Reshaping a nanobody against a response regulator receiver domain

An aspartate near the start of a helix put a negative charge beside an otherwise largely hydrophobic patch on the target, a response regulator receiver domain-containing protein from Cytophagales. A 117-residue nanobody was modelled against this site, and each mutant was compared with the baseline, the best design up to that point. Every structure and every effect on binding was computed rather than measured.

Target sequence: MKSSGLTCIVDDNPDFRILIHHFFTQSCPQHSILLFASGQALLDALPQMSPPPSLILLDRHMPGLDGHQTLELLKQHPIYKRIPVVMISAQASRKEIDGCYESGVNSFLSKNPDFTSLQEALSTVCRYWLDLNLIPSAL

Starting nanobody: QWQLVESGGGLVQAGGSLRLSCTASGFAISTAVMGWYRQTAGNEREWVAFILRDGQTYYADSVKGRFTISRDNAKNTVYLQMNSLKPEDTAVYYCAALDVERVEISWGQGTPVTVSS

Structure prediction before any mutation:
Amino acid sequence: MKSSGLTCIVDDNPDFRILIHHFFTQSCPQHSILLFASGQALLDALPQMSPPPSLILLDRHMPGLDGHQTLELLKQHPIYKRIPVVMISAQASRKEIDGCYESGVNSFLSKNPDFTSLQEALSTVCRYWLDLNLIPSAL
Amino acid sequence: QWQLVESGGGLVQAGGSLRLSCTASGFAISTAVMGWYRQTAGNEREWVAFILRDGQTYYADSVKGRFTISRDNAKNTVYLQMNSLKPEDTAVYYCAALDVERVEISWGQGTPVTVSS
Repeated sequence: MKSSGLTCIVDDNPDFRILIHHFFTQSCPQHSILLFASGQALLDALPQMSPPPSLILLDRHMPGLDGHQTLELLKQHPIYKRIPVVMISAQASRKEIDGCYESGVNSFLSKNPDFTSLQEALSTVCRYWLDLNLIPSAL
Repeated sequence: QWQLVESGGGLVQAGGSLRLSCTASGFAISTAVMGWYRQTAGNEREWVAFILRDGQTYYADSVKGRFTISRDNAKNTVYLQMNSLKPEDTAVYYCAALDVERVEISWGQGTPVTVSS
């Protein structure tokens, strides 16, 4: 009950970005959202966020700096490594999923064509990571 | 100001068909993700179908193969063709426009559909 959490949504497809925003806002109207079109845009914005985000929803496949590379940079950072990262991907091999977990991803979800299942998954993500999960001390 | 007006609802027998229309004003539908939702009595409004700006379509499992979303950009209108209707499809159907640039959603007032057995 202290304060709303900030969630950053990173997806290069603007249509999926607004659909994920829509489903997340419906499930978690008490929490705030910022949208980013690329991993680099997120990384550039993070130093100006006070407090840092409580959650990052990160698309795996993006042009340029992709989701896995973005995850690696986040988890190598002494402060940002503590931010939960949930990867969302339309298609991912077992090898790609395993690689993200080796790099420190906190959770990995399918962005499958069944949007009813995606809507339910995002509701669960909000409940767990934003309402139940205890985040590290703000810095 | 974005406005949406649905039409085409009504009473139909099970197994029948209806075509819903949603005419937009204040914006071009080609710039938005368009969709249909429905709401039954005592329940939350649920997603039915989306059509993305590139024309890709998605359907809820309960309507897949029976409903088709389409659009006519020249008429600024989105359609929902509903075939093989079942009593479970009885609901108020809402058109939705997701403004990708402003990150906003506009709703129509809804059009009721009743499917009698």

Residues were numbered sequentially along each chain, not by an antibody scheme. The aspartate, target D15, formed a salt bridge and a backbone hydrogen bond with binder R53 and lay against binder V33 and L52. The nanobody's CDR2 also covered target F16, L19, F23, P113 and F115, while its CDR3 met target P14, I18, L19, H21, H22 and L35.

The first mutant combined F50L and L52V in CDR2 with V103K in CDR3, and it was predicted to bind far worse. In the baseline, F50 had rested on target L19 and F23, L52 on D15 and L19, and V103 on H21 and L35. The mutant could not be placed reliably. Shrinking two hydrophobic side chains and charging a third plausibly cost packing, but the effects could not be separated.

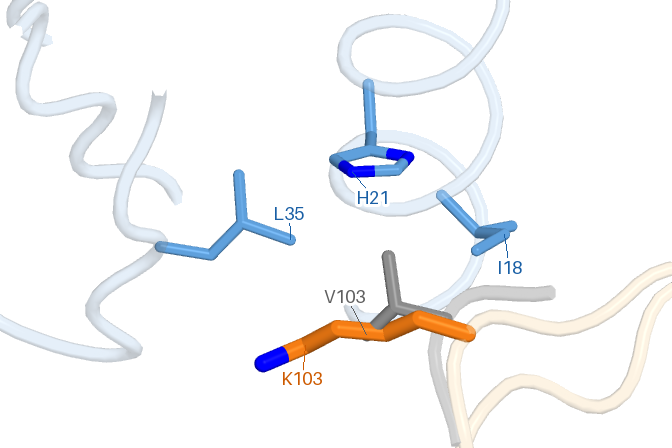
V103K is shown near target I18, H21 and L35, with the old side chain gray, the new one orange and target residues blue. Dashes in these pictures mark polar contacts in a single prediction; the text counts only contacts that most of the models share.

With D99V, V100I and V103T, all in CDR3, predicted binding was weaker. Position 99 only grazed target I18 before and after. I100 kept the valine's contact with target I18 but lost P14, and T103 had no lasting contact where valine had met H21 and L35. Threonine resembles valine with a hydroxyl replacing a methyl, so it may have been too polar there.

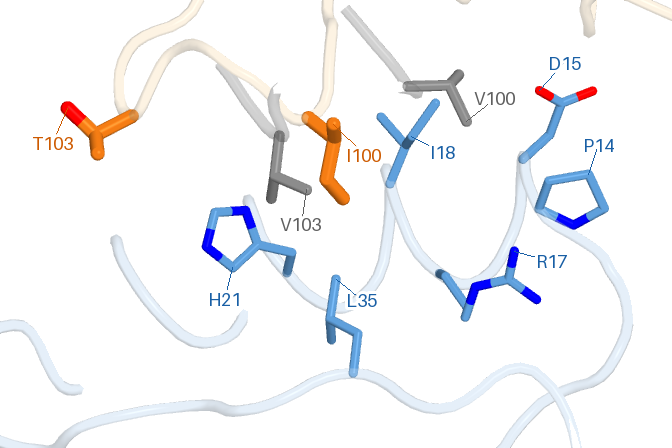
V100I and V103T are shown with target P14, I18, H21 and L35.

V103I was tried alone, and the predicted effect was positive. Isoleucine lay against the same target residues as valine, H21 and L35. Its extra carbon probably filled that space more snugly while keeping the contact nonpolar. This mutant became the baseline.

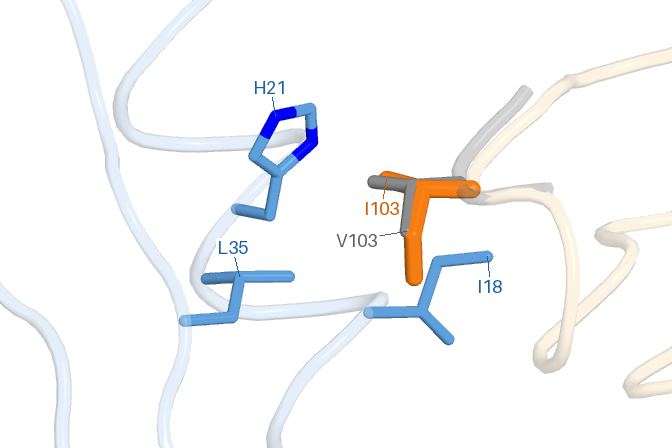
V103I is shown beside target I18, H21 and L35.

Pairing L52N in CDR2 with E104Y in CDR3 made predicted binding much weaker. In the new baseline, L52 leaned on target D15, and E104 only brushed I18. No dependable model of the complex emerged. The polar asparagine may have been a poor substitute for leucine's hydrocarbon surface, though the bulky tyrosine could also have contributed.

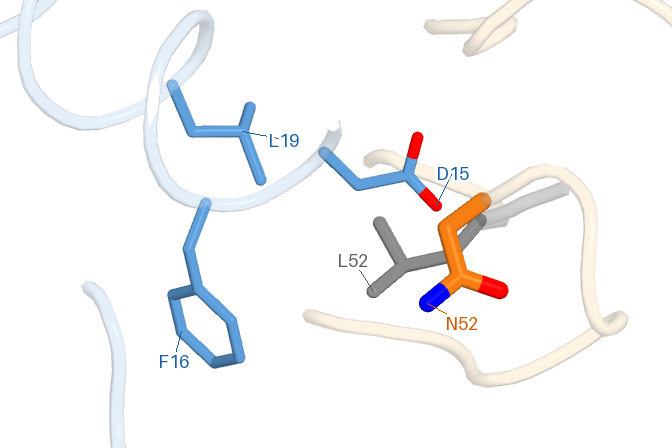
L52N is shown with target D15, F16 and L19.

Y58L in CDR2 and R102T in CDR3 left predicted binding about the same. Y58 had sat against target F115, whereas leucine just reached L19, and position 102 made no steady contact in either form. Elsewhere, binder W47 traded contact with target T116 for a hydrogen bond to Q119, binder L52 gained target L19, and binder V100 lost target I18. Binder D61 also no longer sat near the like charge of target D114. Gains and losses may have cancelled, and the baseline was kept.

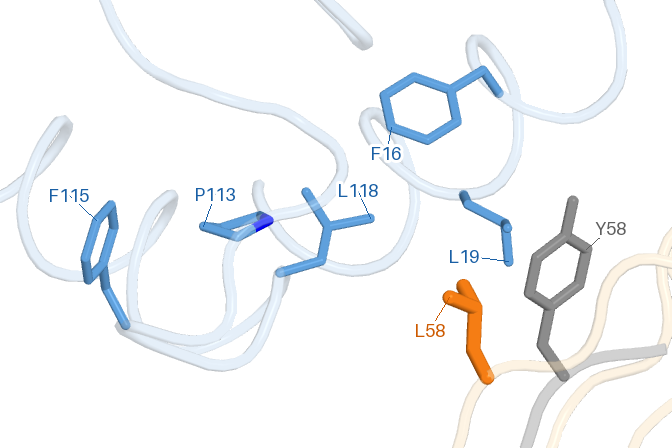
Y58L is shown among target F16, L19, P113, F115 and L118.

Y58L returned alongside R53K in CDR2 and D99N in CDR3, with a strongly negative predicted effect. Lysine preserved the salt bridge and backbone hydrogen bond to target D15, and N99 skimmed I18 as the aspartate had. L58 again gave up target F115 for glancing contacts. The contacts did not explain so large a drop, although the earlier neutral result with Y58L cast suspicion on the other changes or the combination.

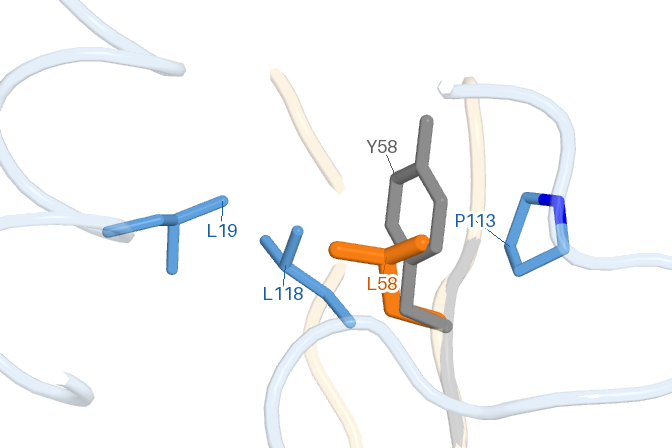
Y58L is shown near target L19, P113 and L118, with the old binder laid onto the new pose.

The single CDR2 change L52Y was predicted to bind far worse. Where leucine had met only target D15, tyrosine reached D15, F16, L19 and P113 and hydrogen-bonded to the P113 backbone. However, the nanobody now sat differently on the target. Accommodating the tyrosine may have forced a less favorable arrangement, so richer contacts at one residue did not mean a better interface.

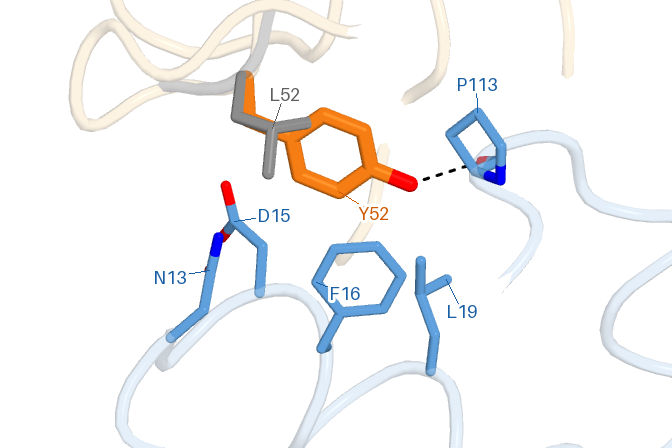
L52Y is shown with target D15, F16, L19 and P113, with the old binder superimposed on the new pose.

A mutant carrying L52K and Y58V, both in CDR2, had much weaker predicted binding. The original residues had touched target D15 and F115, respectively, and the mutant found no trustworthy placement. Lysine near an aspartate can look attractive, but burying its charge beside target F16 and L19 may have been costly, and valine may have been too short to reach F115.

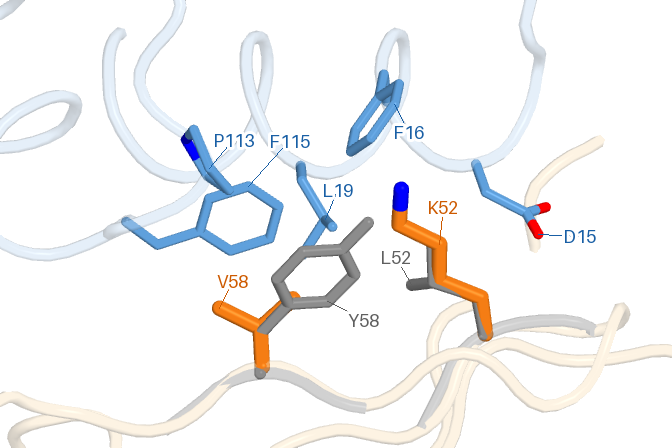
L52K and Y58V are shown near target D15, F16, L19 and F115, with the mutant laid onto the earlier design's pose.

For V33L in CDR1 with D54T in CDR2, the predicted effect was large and negative. V33 had pressed against target D15, which D54 touched only lightly. The modelled complex was too uncertain to yield new contacts. Leucine branches farther from the backbone than valine and may have fitted poorly, but neither change was tested alone.

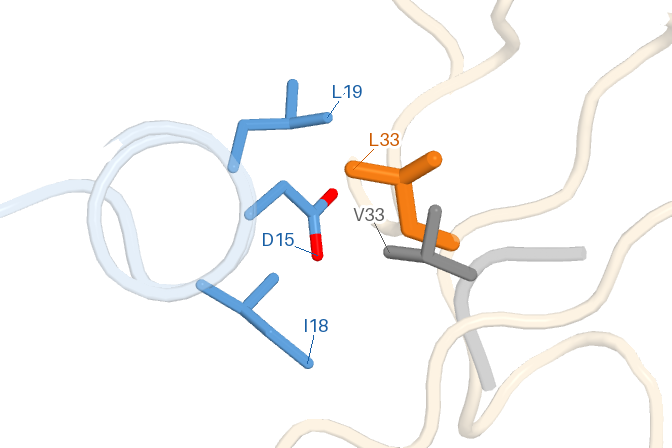
V33L is shown next to target D15, I18 and L19.

Y59F in CDR2 and I103A in CDR3 together weakened predicted binding greatly. Position 59 had no consistent contact with the target as either residue. Alanine at 103 gave up the isoleucine's hold on target H21 and L35 and merely brushed I18, which made it the more visible suspect.

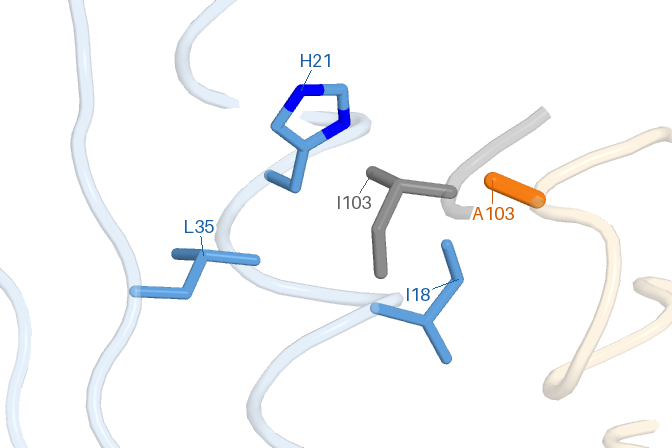
I103A, from the mutant that also carried Y59F, is shown with target I18, H21 and L35.

On its own, I103A was predicted to bind worse. The small methyl group made only faint contact with target I18, H21 and L35. Binder V100 also lost target I18, although binder W47 gained a hydrogen bond to Q119. This supported a need for nonpolar bulk at 103, and the milder loss suggested that Y59F had added to the previous one.

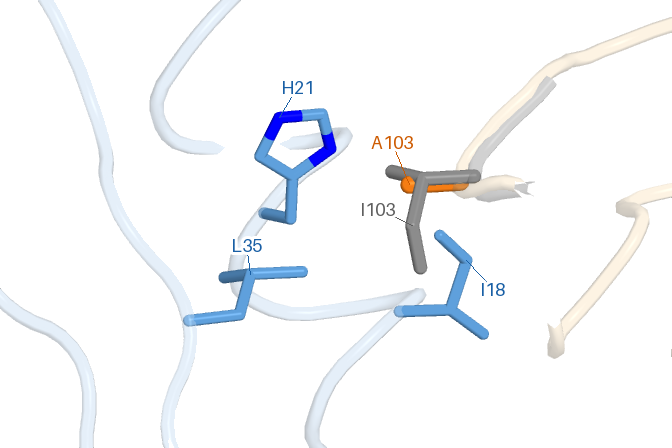
I103A alone is shown with target I18, H21 and L35.

Next came R53H in CDR2 with D99L and I105H in CDR3, and predicted binding was far weaker. H53 still hydrogen-bonded to target D15, but the salt bridge was gone, and binder D54 now lay close to that same negative charge. L99 still grazed target I18, H105 kept the contact with H22, and binder L98 gained H22. Since histidine is mostly neutral, a poorer charge balance around D15 was a likely contributor.

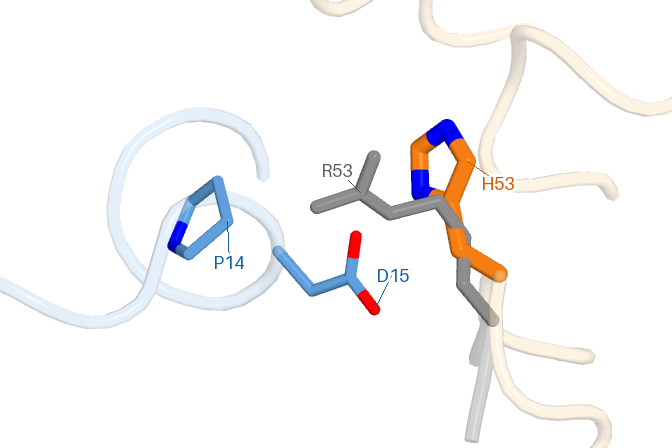
R53H is shown beside target P14 and D15.

Combining V33K in CDR1 with I103Y in CDR3 had a strongly negative predicted effect. V33 had contacted target D15, and I103 had contacted H21 and L35, but the mutant gave no reliable binding arrangement. A long, charged lysine and a broad aromatic ring may each have been hard to fit where compact aliphatic side chains had sat.

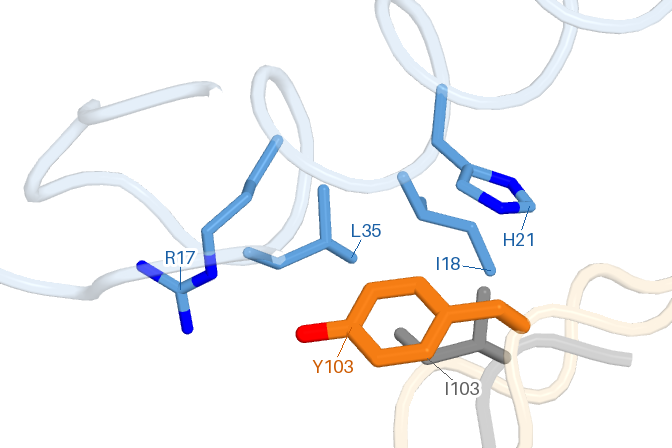
I103Y is shown near target R17, I18, H21 and L35, with the mutant superimposed on the earlier design's pose.

The CDR2 pair L52F and Q56S was predicted to bind better. Phenylalanine kept the leucine's contact with target D15 and extended to F16, L19 and F115, although binder F50 lost target F23. Position 56 had no stable contact before or after, so the ring was the likelier source of the gain, though it was not isolated. Phenylalanine lacks tyrosine's hydroxyl, which may explain why it suited this hydrophobic patch when L52Y had not. Both changes joined V103I in the baseline.

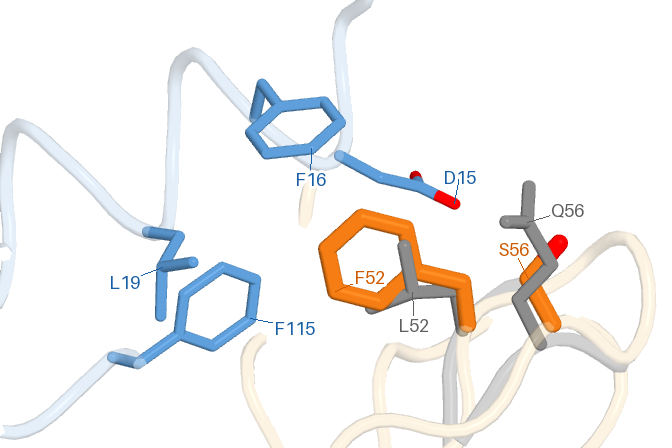
L52F and Q56S are shown with target D15, F16, L19 and F115.

With V33I in CDR1, D54S in CDR2 and E104P in CDR3, predicted binding was stronger. I33 added target I18 and L19 to the valine's contact with D15. S54 made a backbone hydrogen bond to D15, which the aspartate had only brushed, and position 104 moved from grazing I18 to grazing H22. Binder F50 regained target F23, R53 reached I18, and L98 shifted from I18 to H22, while binder Y37 lost its hydrogen bond to H22 and I103 lost L35. Fuller packing at 33 and one less negative charge near D15 plausibly helped, but the credit belonged to the set. All three changes entered the baseline.

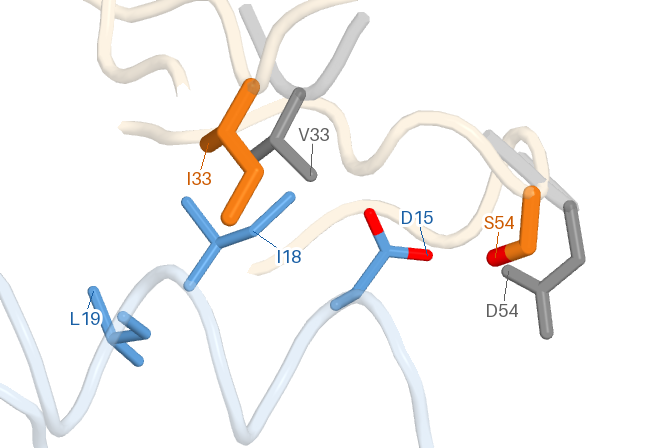
V33I and D54S are shown with target D15, I18 and L19.

S54G in CDR2 and R102Y in CDR3 gave much weaker predicted binding. S54 had made the backbone hydrogen bond to target D15, and R102 had lightly touched H22. The mutant's position on the target was uncertain. Glycine may have loosened the loop facing D15, though an effect of the tyrosine could not be excluded.

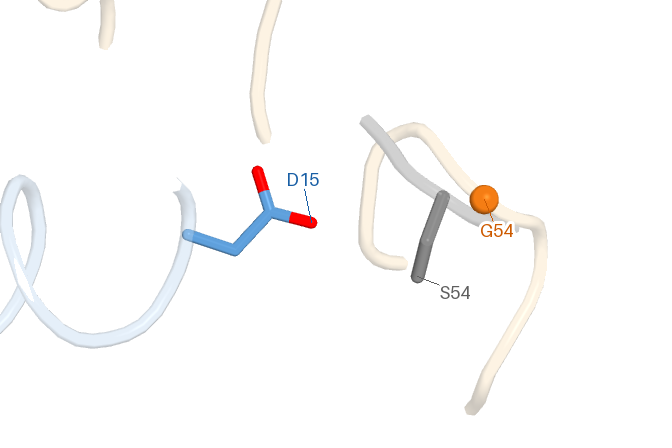
S54G is shown beside target D15.

The best design therefore carried V33I, L52F, D54S, Q56S, V103I and E104P. It was predicted to bind far better than the starting nanobody, and its interface was modelled with confidence.

Final nanobody: QWQLVESGGGLVQAGGSLRLSCTASGFAISTAIMGWYRQTAGNEREWVAFIFRSGSTYYADSVKGRFTISRDNAKNTVYLQMNSLKPEDTAVYYCAALDVERIPISWGQGTPVTVSS

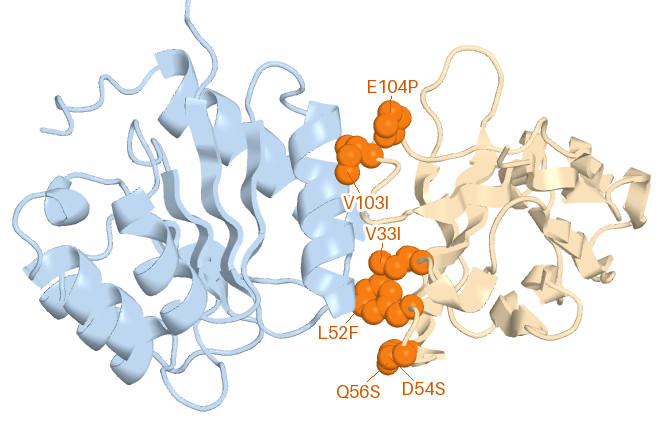
The final complex is shown with the target pale blue, the binder pale orange and the side chains that differ from the start as orange spheres.

Around target D15, the predictions favored arginine at binder position 53 for the salt bridge and a neutral serine at 54. Over target F16, I18, L19, F23 and F115, they favored a hydrophobic surface built from binder I33, F50 and F52, flanked by W47 and Y58, of which Y58 appeared replaceable in one setting. At binder position 103, which ended against target H21 and T25, they preferred isoleucine to valine or alanine. The clearest things to avoid were tyrosine at 52 and alanine at 103, each tested alone. With less certainty, because the changes came in groups, the predictions also disfavored polar or charged side chains at 52 and 103, leucine or lysine at 33, glycine at 54, and lysine or histidine in place of R53.